The target is the copper chaperone PCu(A)C from Pseudomonadota: MNVMRSAIASLLLLSASGALAHEYEQGGLHIDHPWSRPAPPMAANGSAYLVINNQGRADDVLLGASTPLAERVEIHTHLMDGDMMKMRQLKSLPIPAGETVSLAPGGHHLMLMGLKQAPQLGDRFPLTLRFEQAGEVEVEISVDGEEAKPAKEVHGYGHHHH

The starting design is a 91-residue helical minibinder: PSDEEELQRFVRDMLKKVEIIVKILKKLNIKSAKKLEKVAKKAKKNGDAKEGFSKVFDELQEIVKENPELRKNKELMRYVNEFLDMLAVML

Folding the sequences together gives this model.
């Protein structure tokens, strides 16, 4: 059983159990609201979303991610290829210094390829992000049925209501 | 929750996204919004959700192709792309 350790977030703050643990800080990066949708039972794939704020002075790059829940994680985005709306894998995602990069429904997102089991409402699972500068950051993905709101946009946080 | 119950929830969520898209298209006076609505109703009744919603996406492709200005409508395109995200989970 993997336990999310406060050591992953220990560079800036040590949090006790029961704090709002969906915020993570490492290497100047602040990662907010990692979440996923439930997948139907026949699904081969899943998706994950989060917000990355680079409060550091150096550019970073998201190189990839992994989770025990899936065979592979890919960074995907939406594009127009001629007249066709398509999704395409990105090899990496720049996280410029001083900027916020959102992985959100309808935008960039993490695609969980080859699910070993379908995530269900209320599940939580680990996902490790790999950054060029910040290194590996393990986050806990919360599976919920509604779009998560970034902490910067909503007063009185909570997953979807407060 | 049974597998059937979870599938039905996912189908309802996809249909909700299509309903929002249809509403936006009707506000924009896009004539083919009515056709999209009909295709979505057929998808609801389709025993193969992948096939049914793939046809919904095909119709969305045609609407955006025929009305290129829609690509600039951020609200519409967010819901269209969300629909595609959900469809990709099933593929």
């Amino acid at each position: 059983m993997n336990v999310m350790r406060s050591a992953i977030a220990s560079l800036l703050l040590l949090s006790a159990s029961g704090a709002l643990a969906h915020e993570y800080e490492q290497g100047g990066l602040h990662i907010d609201h990692p979440w996923s949708r439930p997948a139907p039972p026949m699904a081969a794939n899943g998706s994950a979303y989060l917000v990355i704020n680079n409060q550091g002075r150096a550019d970073d790059v998201l190189l990839g991610a992994s989770t025990p829940l899936a065979e592979r994680v890919e960074i995907h985005t939406h594009l127009m290829d001629g007249d066709m709306m398509k999704m395409r894998q990105l090899k990496s995602l720049p996280i410029p210094a001083g900027e916020t990069v959102s992985l959100a429904p309808g935008g960039h997102h993490l695609m969980l390829m080859g699910l070993k089991q379908a995530p269900q409402l209320g599940d939580r699972f680990p996902l490790t992000l790999r950054f060029e500068q910040a290194g590996e950051v393990e986050v806990e993905i919360s599976v919920d049925g509604e779009e998560a709101k970034p902490a910067k946009e909503v007063h009185g946080y909570g997953h979807h209501h407060h | 929750p049974s597998d059937e119950e979870e599938l039905q929830r996912f189908v309802r969520d996809m249909l909700k996204k299509v309903e929002i898209i249809v509403k936006i298209l009707k506000k924009l006076n896009i004539k083919s919004a009515k056709k999209l609505e009909k295709v979505a109703k057929k998808a609801k009744k389709n025993g193969d959700a992948k096939e049914g919603f793939s046809k919904v996406f095909d119709e969305l492709q045609e609407i955006v192709k025929e009305n290129p200005e829609l690509r600039k409508n951020k609200e519409l395109m967010r819901y269209v792309n969300e629909f595609l995200d959900m469809l990709a989970v099933m593929l």

The binder's helix 1 lies against the target loop carrying Pro40 and Pro41. Helices 3 and 4 meet target Met80, Met84 and Met85, while helix 5 crosses target His78, Gly106 and Asn45. All structures and binding effects here are computed predictions, not experimental findings. Each candidate changes one binder residue in the parent sequence, meaning the best design so far.

Binder Asn81, in helix 5, touches target His78 and hydrogen-bonds to the target's Gly106 backbone. How does Asn81→Asp affect recognition?

Prediction: Recognition suffers greatly, and no reliable binding pose emerges. Aspartate probably fails because it cannot donate that hydrogen bond.

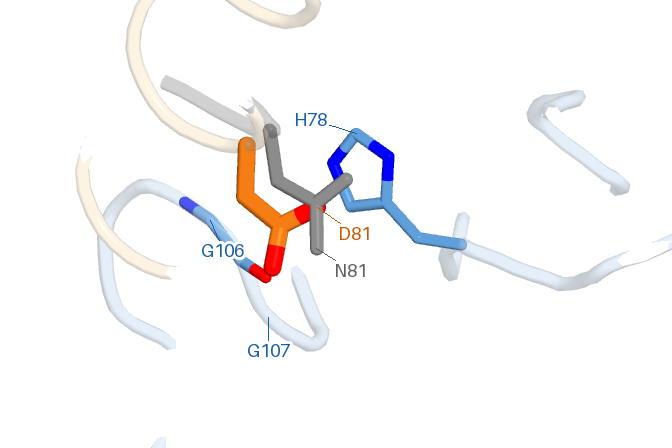
Asn81→Asp overlaid on the parent's pose, with the old side chain gray, the new one orange, and target His78, Gly106 and Gly107 blue. Dashes in these pictures mark polar contacts in a single prediction; the description keeps to bonds found in a majority of the models.

Binder Met77, in helix 5, rests on target Met85. Is Met77→Ser favourable or unfavourable for binding?

Prediction: Unfavourable. Serine only grazes target Met80, and binder Gln61 loses its hydrogen bond to the target's Met85 backbone. A small polar residue likely leaves this hydrophobic patch underfilled.

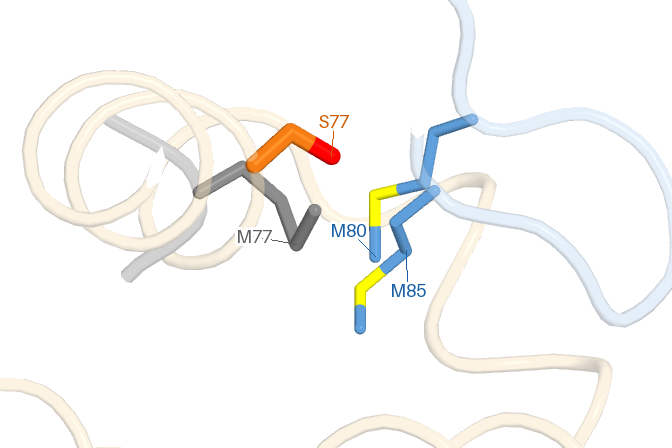
Met77→Ser beside target Met80 and Met85.

Binder Leu60, in helix 3, just brushes target Met85. How does Leu60→Tyr compare with the parent sequence in affinity?

Prediction: It falls far short, with no dependable pose. The larger ring may crowd the binder's own helices.

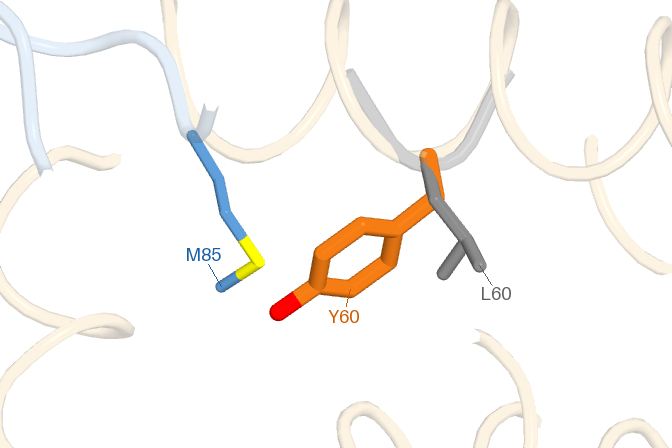
Leu60→Tyr beside target Met85.

Binder Val64, in helix 3, sits against target Met85. Is Val64→Ala better, worse or the same for binding?

Prediction: Worse. Alanine touches target Met84 instead, and binder Gln61 loses its hydrogen bond. The missing bulk seems to let the surfaces slip.

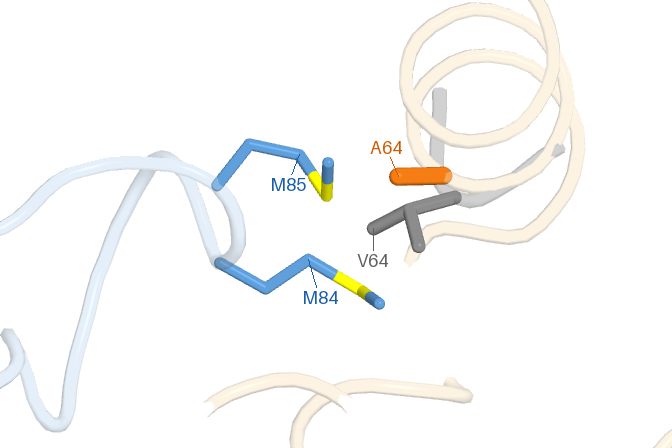
Val64→Ala near target Met84 and Met85, with the parent overlaid on the candidate's pose.

Binder Lys50, in helix 3, makes no lasting contact with the target. What does Lys50→Tyr do to recognition?

Prediction: Recognition suffers greatly. Tyrosine makes no lasting contact either, so the contacts do not explain the loss.

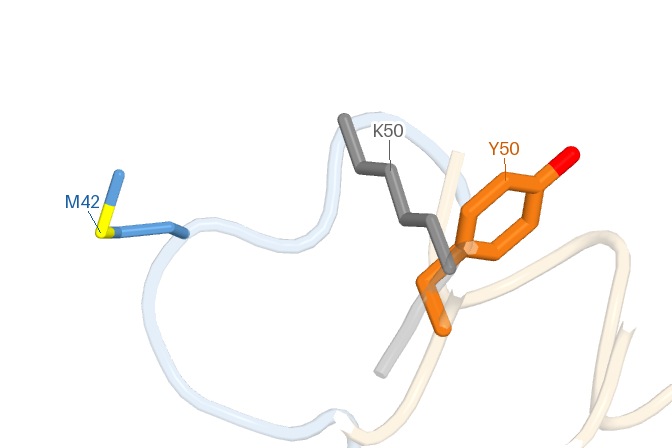
Lys50→Tyr with target Met42.

Binder Gln61, in helix 3, lies against target Met84 and Met85 and hydrogen-bonds to the latter's backbone. Is Gln61→Asp favourable or unfavourable?

Prediction: Strongly unfavourable, and the binder cannot be placed with confidence. Aspartate presumably lacks both the reach and the donor group for that bond.

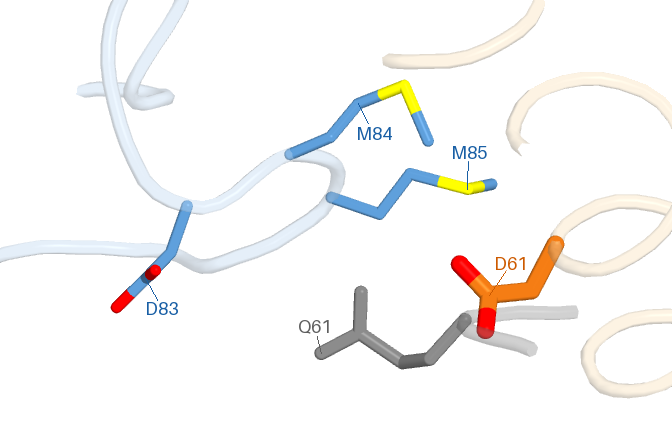
Gln61→Asp beside target Asp83, Met84 and Met85.

Binder Ala88, in helix 5, touches target Met87, and its backbone hydrogen-bonds to target Asn45. How does Ala88→Arg compare in affinity?

Prediction: It closely matches the parent sequence and is not kept. Arginine retains both contacts and reaches target Met111, suggesting spare room but little reward for filling it this way.

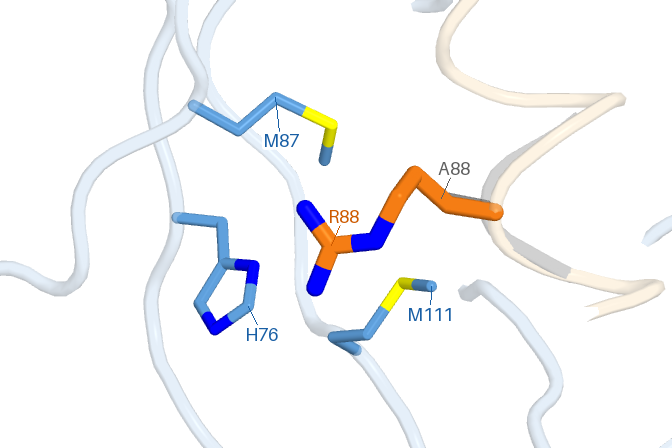
Ala88→Arg beside target His76, Met87 and Met111.

Binder Arg71, in helix 4, leans on target Met80. Does Arg71→Glu make binding better, worse or no different?

Prediction: Worse. Glutamate keeps that contact, but binder Val64 and Val80 leave target Met85. Repulsion from nearby target Asp83 may disturb the packing.

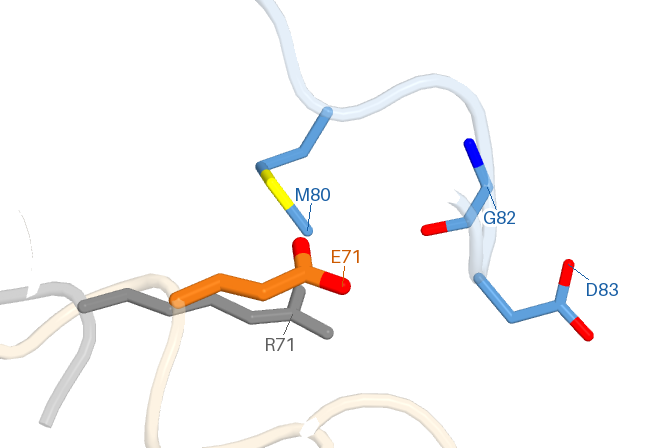
Arg71→Glu beside target Met80, Gly82 and Asp83.

Binder Glu6, in helix 1, hardly reaches target Pro41. How does Glu6→Arg affect recognition?

Prediction: Recognition improves, and the change joins the parent sequence. Arginine lies against target Pro41 and Gln120 and hydrogen-bonds to the backbones of target Ala39 and Ala118. Its long side chain likely offers donors to carbonyls that glutamate cannot pair with.

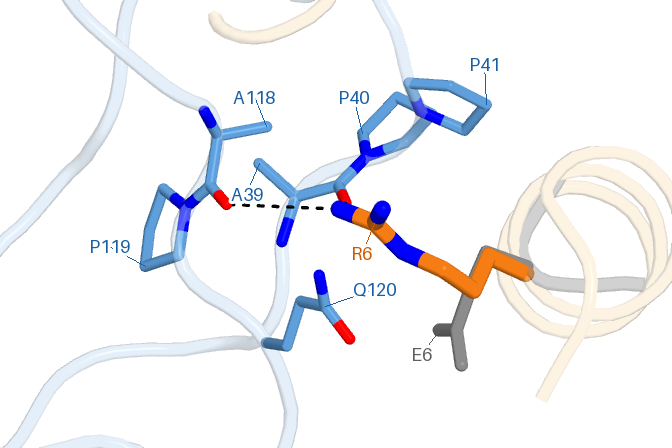
Glu6→Arg among target Ala39, Pro41, Ala118 and Gln120.

Binder Val89, in helix 5, contacts target Asn45 and Gly46. Is Val89→Tyr favourable or unfavourable?

Prediction: Favourable, and it is carried forward alongside Arg6. Tyrosine adds packing against target Arg37, Ala39 and Ser47 and hydrogen-bonds to that serine's side chain and backbone. Its own backbone pairs with target Ala44 and Asn45. A broad ring with a polar tip appears to suit this partly polar surface.

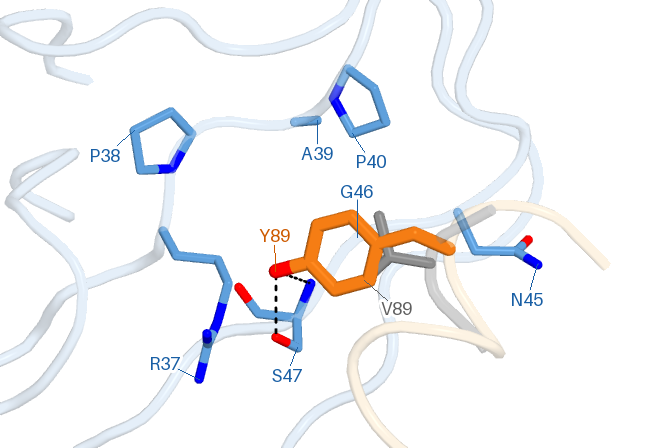
Val89→Tyr among target Arg37, Ala39, Asn45, Gly46 and Ser47.

Binder Gln61 still touches target Met84 and Met85, bonding to the latter's backbone. How does Gln61→Leu compare with the updated parent sequence?

Prediction: It falls far short. Leucine touches both methionines but cannot make the hydrogen bond, and binder Arg6 loses its bonds to the target backbone. Packing alone seems insufficient here.

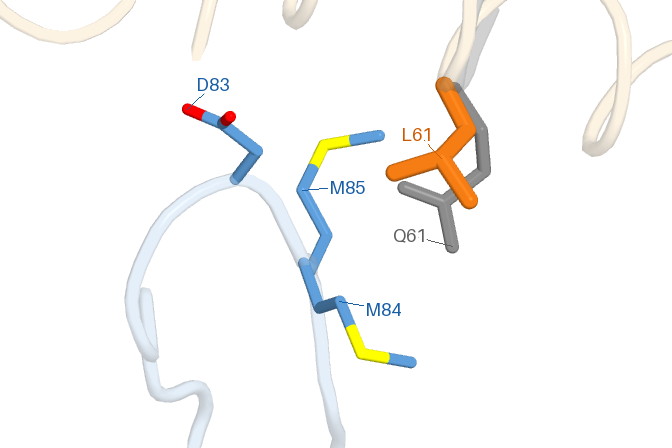
Gln61→Leu beside target Asp83, Met84 and Met85.

Binder Phe10, in helix 1, rests against target Pro40. Is Phe10→Met better, worse or the same for binding?

Prediction: Far worse, with no trustworthy pose. Aromatic faces stack well on proline, and flexible methionine is probably a poor substitute.

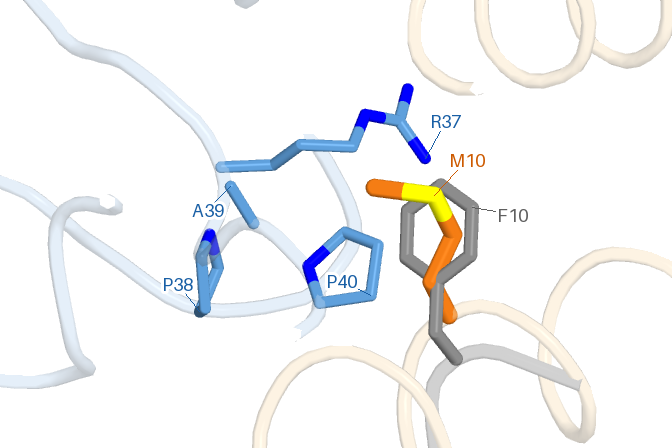
Phe10→Met overlaid on the parent's pose, near target Arg37, Pro38, Ala39 and Pro40.

Binder Leu84, in helix 5, nestles against target His78 and Met87. What does Leu84→Ala do to recognition?

Prediction: Recognition suffers. Alanine scarcely reaches either residue, likely leaving a gap in the interface.

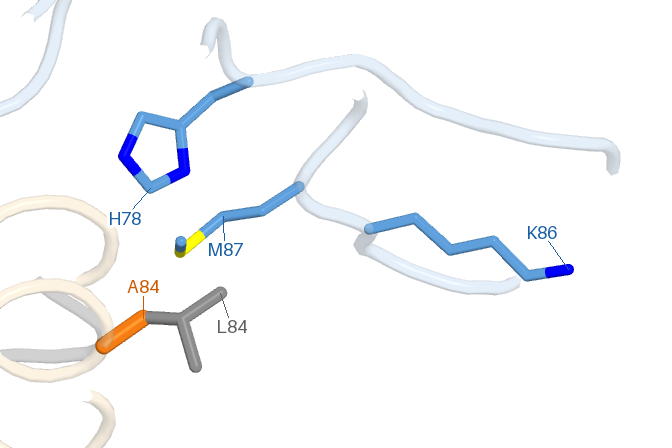
Leu84→Ala beside target His78, Lys86 and Met87.

Binder Met86, in helix 5, lies along target Arg37. Is Met86→Glu favourable or unfavourable?

Prediction: Unfavourable. Glutamate forms a salt bridge with that arginine, but binder Tyr89 loses its contact there and its bond to the target's Ser47 backbone. Binder Arg6 also loses a hydrogen bond. The charge pair apparently does not repay these losses.

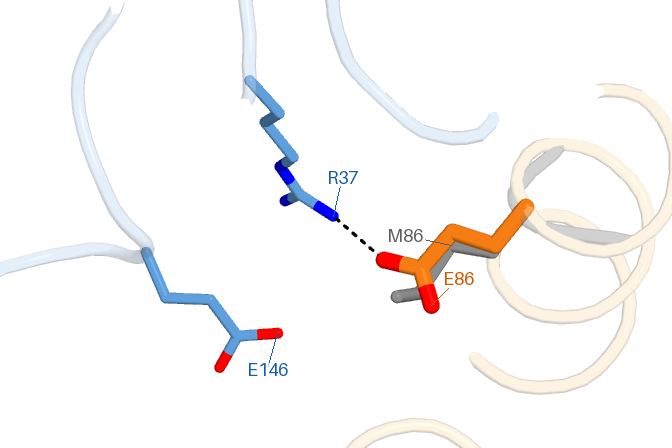
Met86→Glu beside target Arg37 and Glu146.

Binder Asp85, in helix 5, hydrogen-bonds to target His78 and the target's Gly106 backbone. How does Asp85→Glu compare in affinity?

Prediction: It far outperforms the parent sequence and replaces it. Glutamate keeps both bonds, adds others to target Tyr49 and His109, and lies against both histidines and target Pro105. One extra methylene probably brings the same charge within reach of the whole polar cluster.

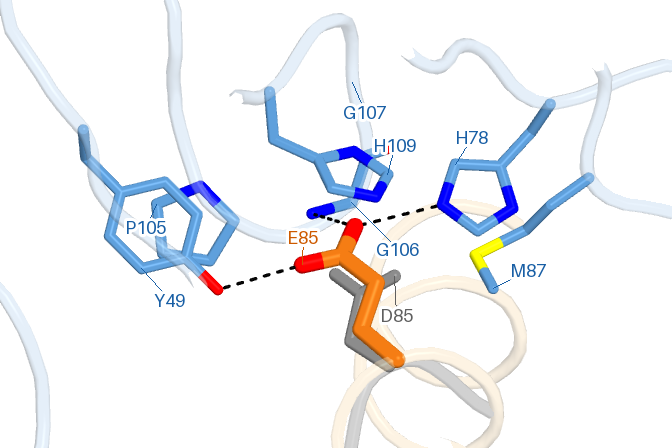
Asp85→Glu among target Tyr49, His78, Pro105, Gly106 and His109.

In this parent sequence, binder Gln61 retains its hydrogen bond and its contacts with target Met84 and Met85. Is Gln61→Ser better, worse or the same?

Prediction: Worse. Serine only skims target Met85, and binder Met77 loses contact with it. Serine can donate a hydrogen bond but is likely too short. Together with aspartate and leucine, it suggests that this position needs both length and a donor.

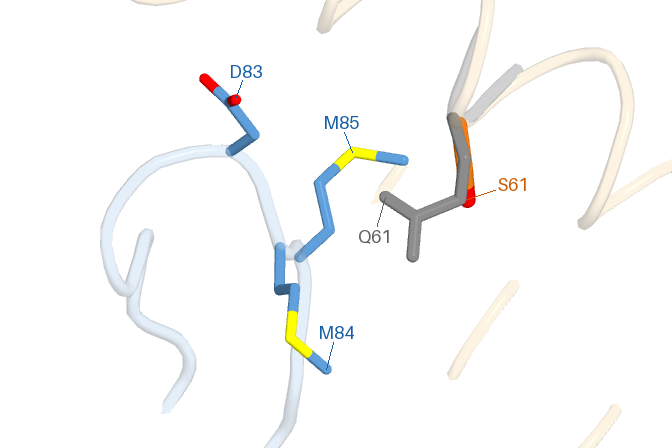
Gln61→Ser beside target Asp83, Met84 and Met85.

Binder Val64 still sits against target Met85. How does Val64→Phe affect recognition?

Prediction: Recognition suffers. The ring touches target Met80 and Met85, but binder Met77 and Leu84 lose target contacts. Since alanine also falls short, the space seems to fit a side chain near valine's size.

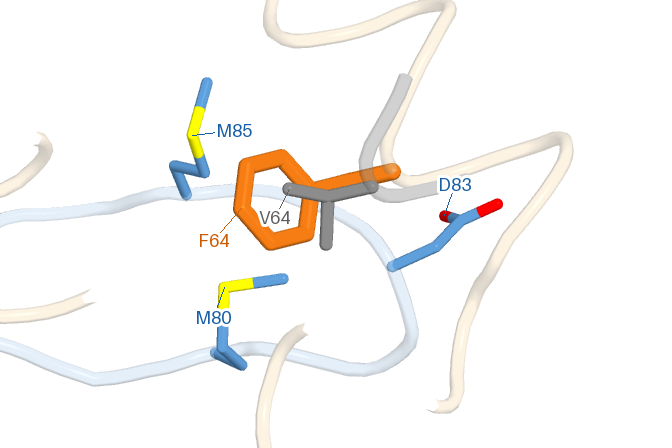
Val64→Phe beside target Met80, Asp83 and Met85.

The best design combines Glu6→Arg, Val89→Tyr and Asp85→Glu, and is predicted to bind far better than the start: PSDEERLQRFVRDMLKKVEIIVKILKKLNIKSAKKLEKVAKKAKKNGDAKEGFSKVFDELQEIVKENPELRKNKELMRYVNEFLEMLAYML

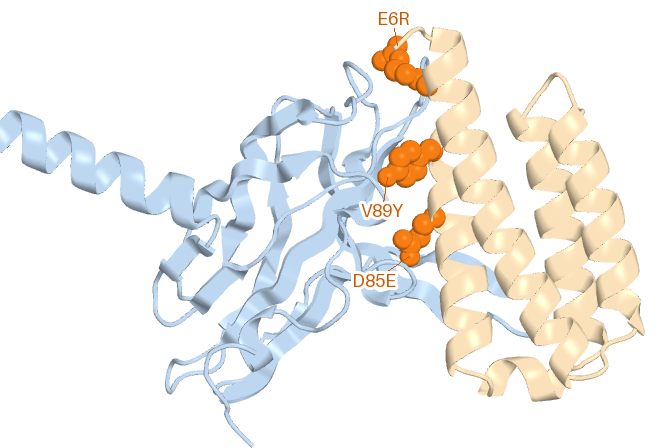
The final complex, with the target pale blue, the binder pale orange, and binder Arg6, Glu85 and Tyr89 as orange spheres.

Against this target, the predictions favour side chains that reach polar partners without displacing their neighbours. On binder helix 5, that means glutamate at 85 for target Tyr49, His78 and His109, tyrosine at 89 for target Ser47, and asparagine at 81 for the target's Gly106 backbone. On helix 1, they favour arginine at 6 and an aromatic ring at 10 against the target's paired prolines.

Around the target's methionines, they favour closely fitted hydrophobic residues, namely binder Val64, Met77 and Leu84, with Gln61 supplying a hydrogen bond and Arg71 alongside. They argue against shrinking those hydrophobic residues, putting large rings at binder positions 50, 60 or 64, and placing acids at 61, 71, 81 or 86, even where a salt bridge can form.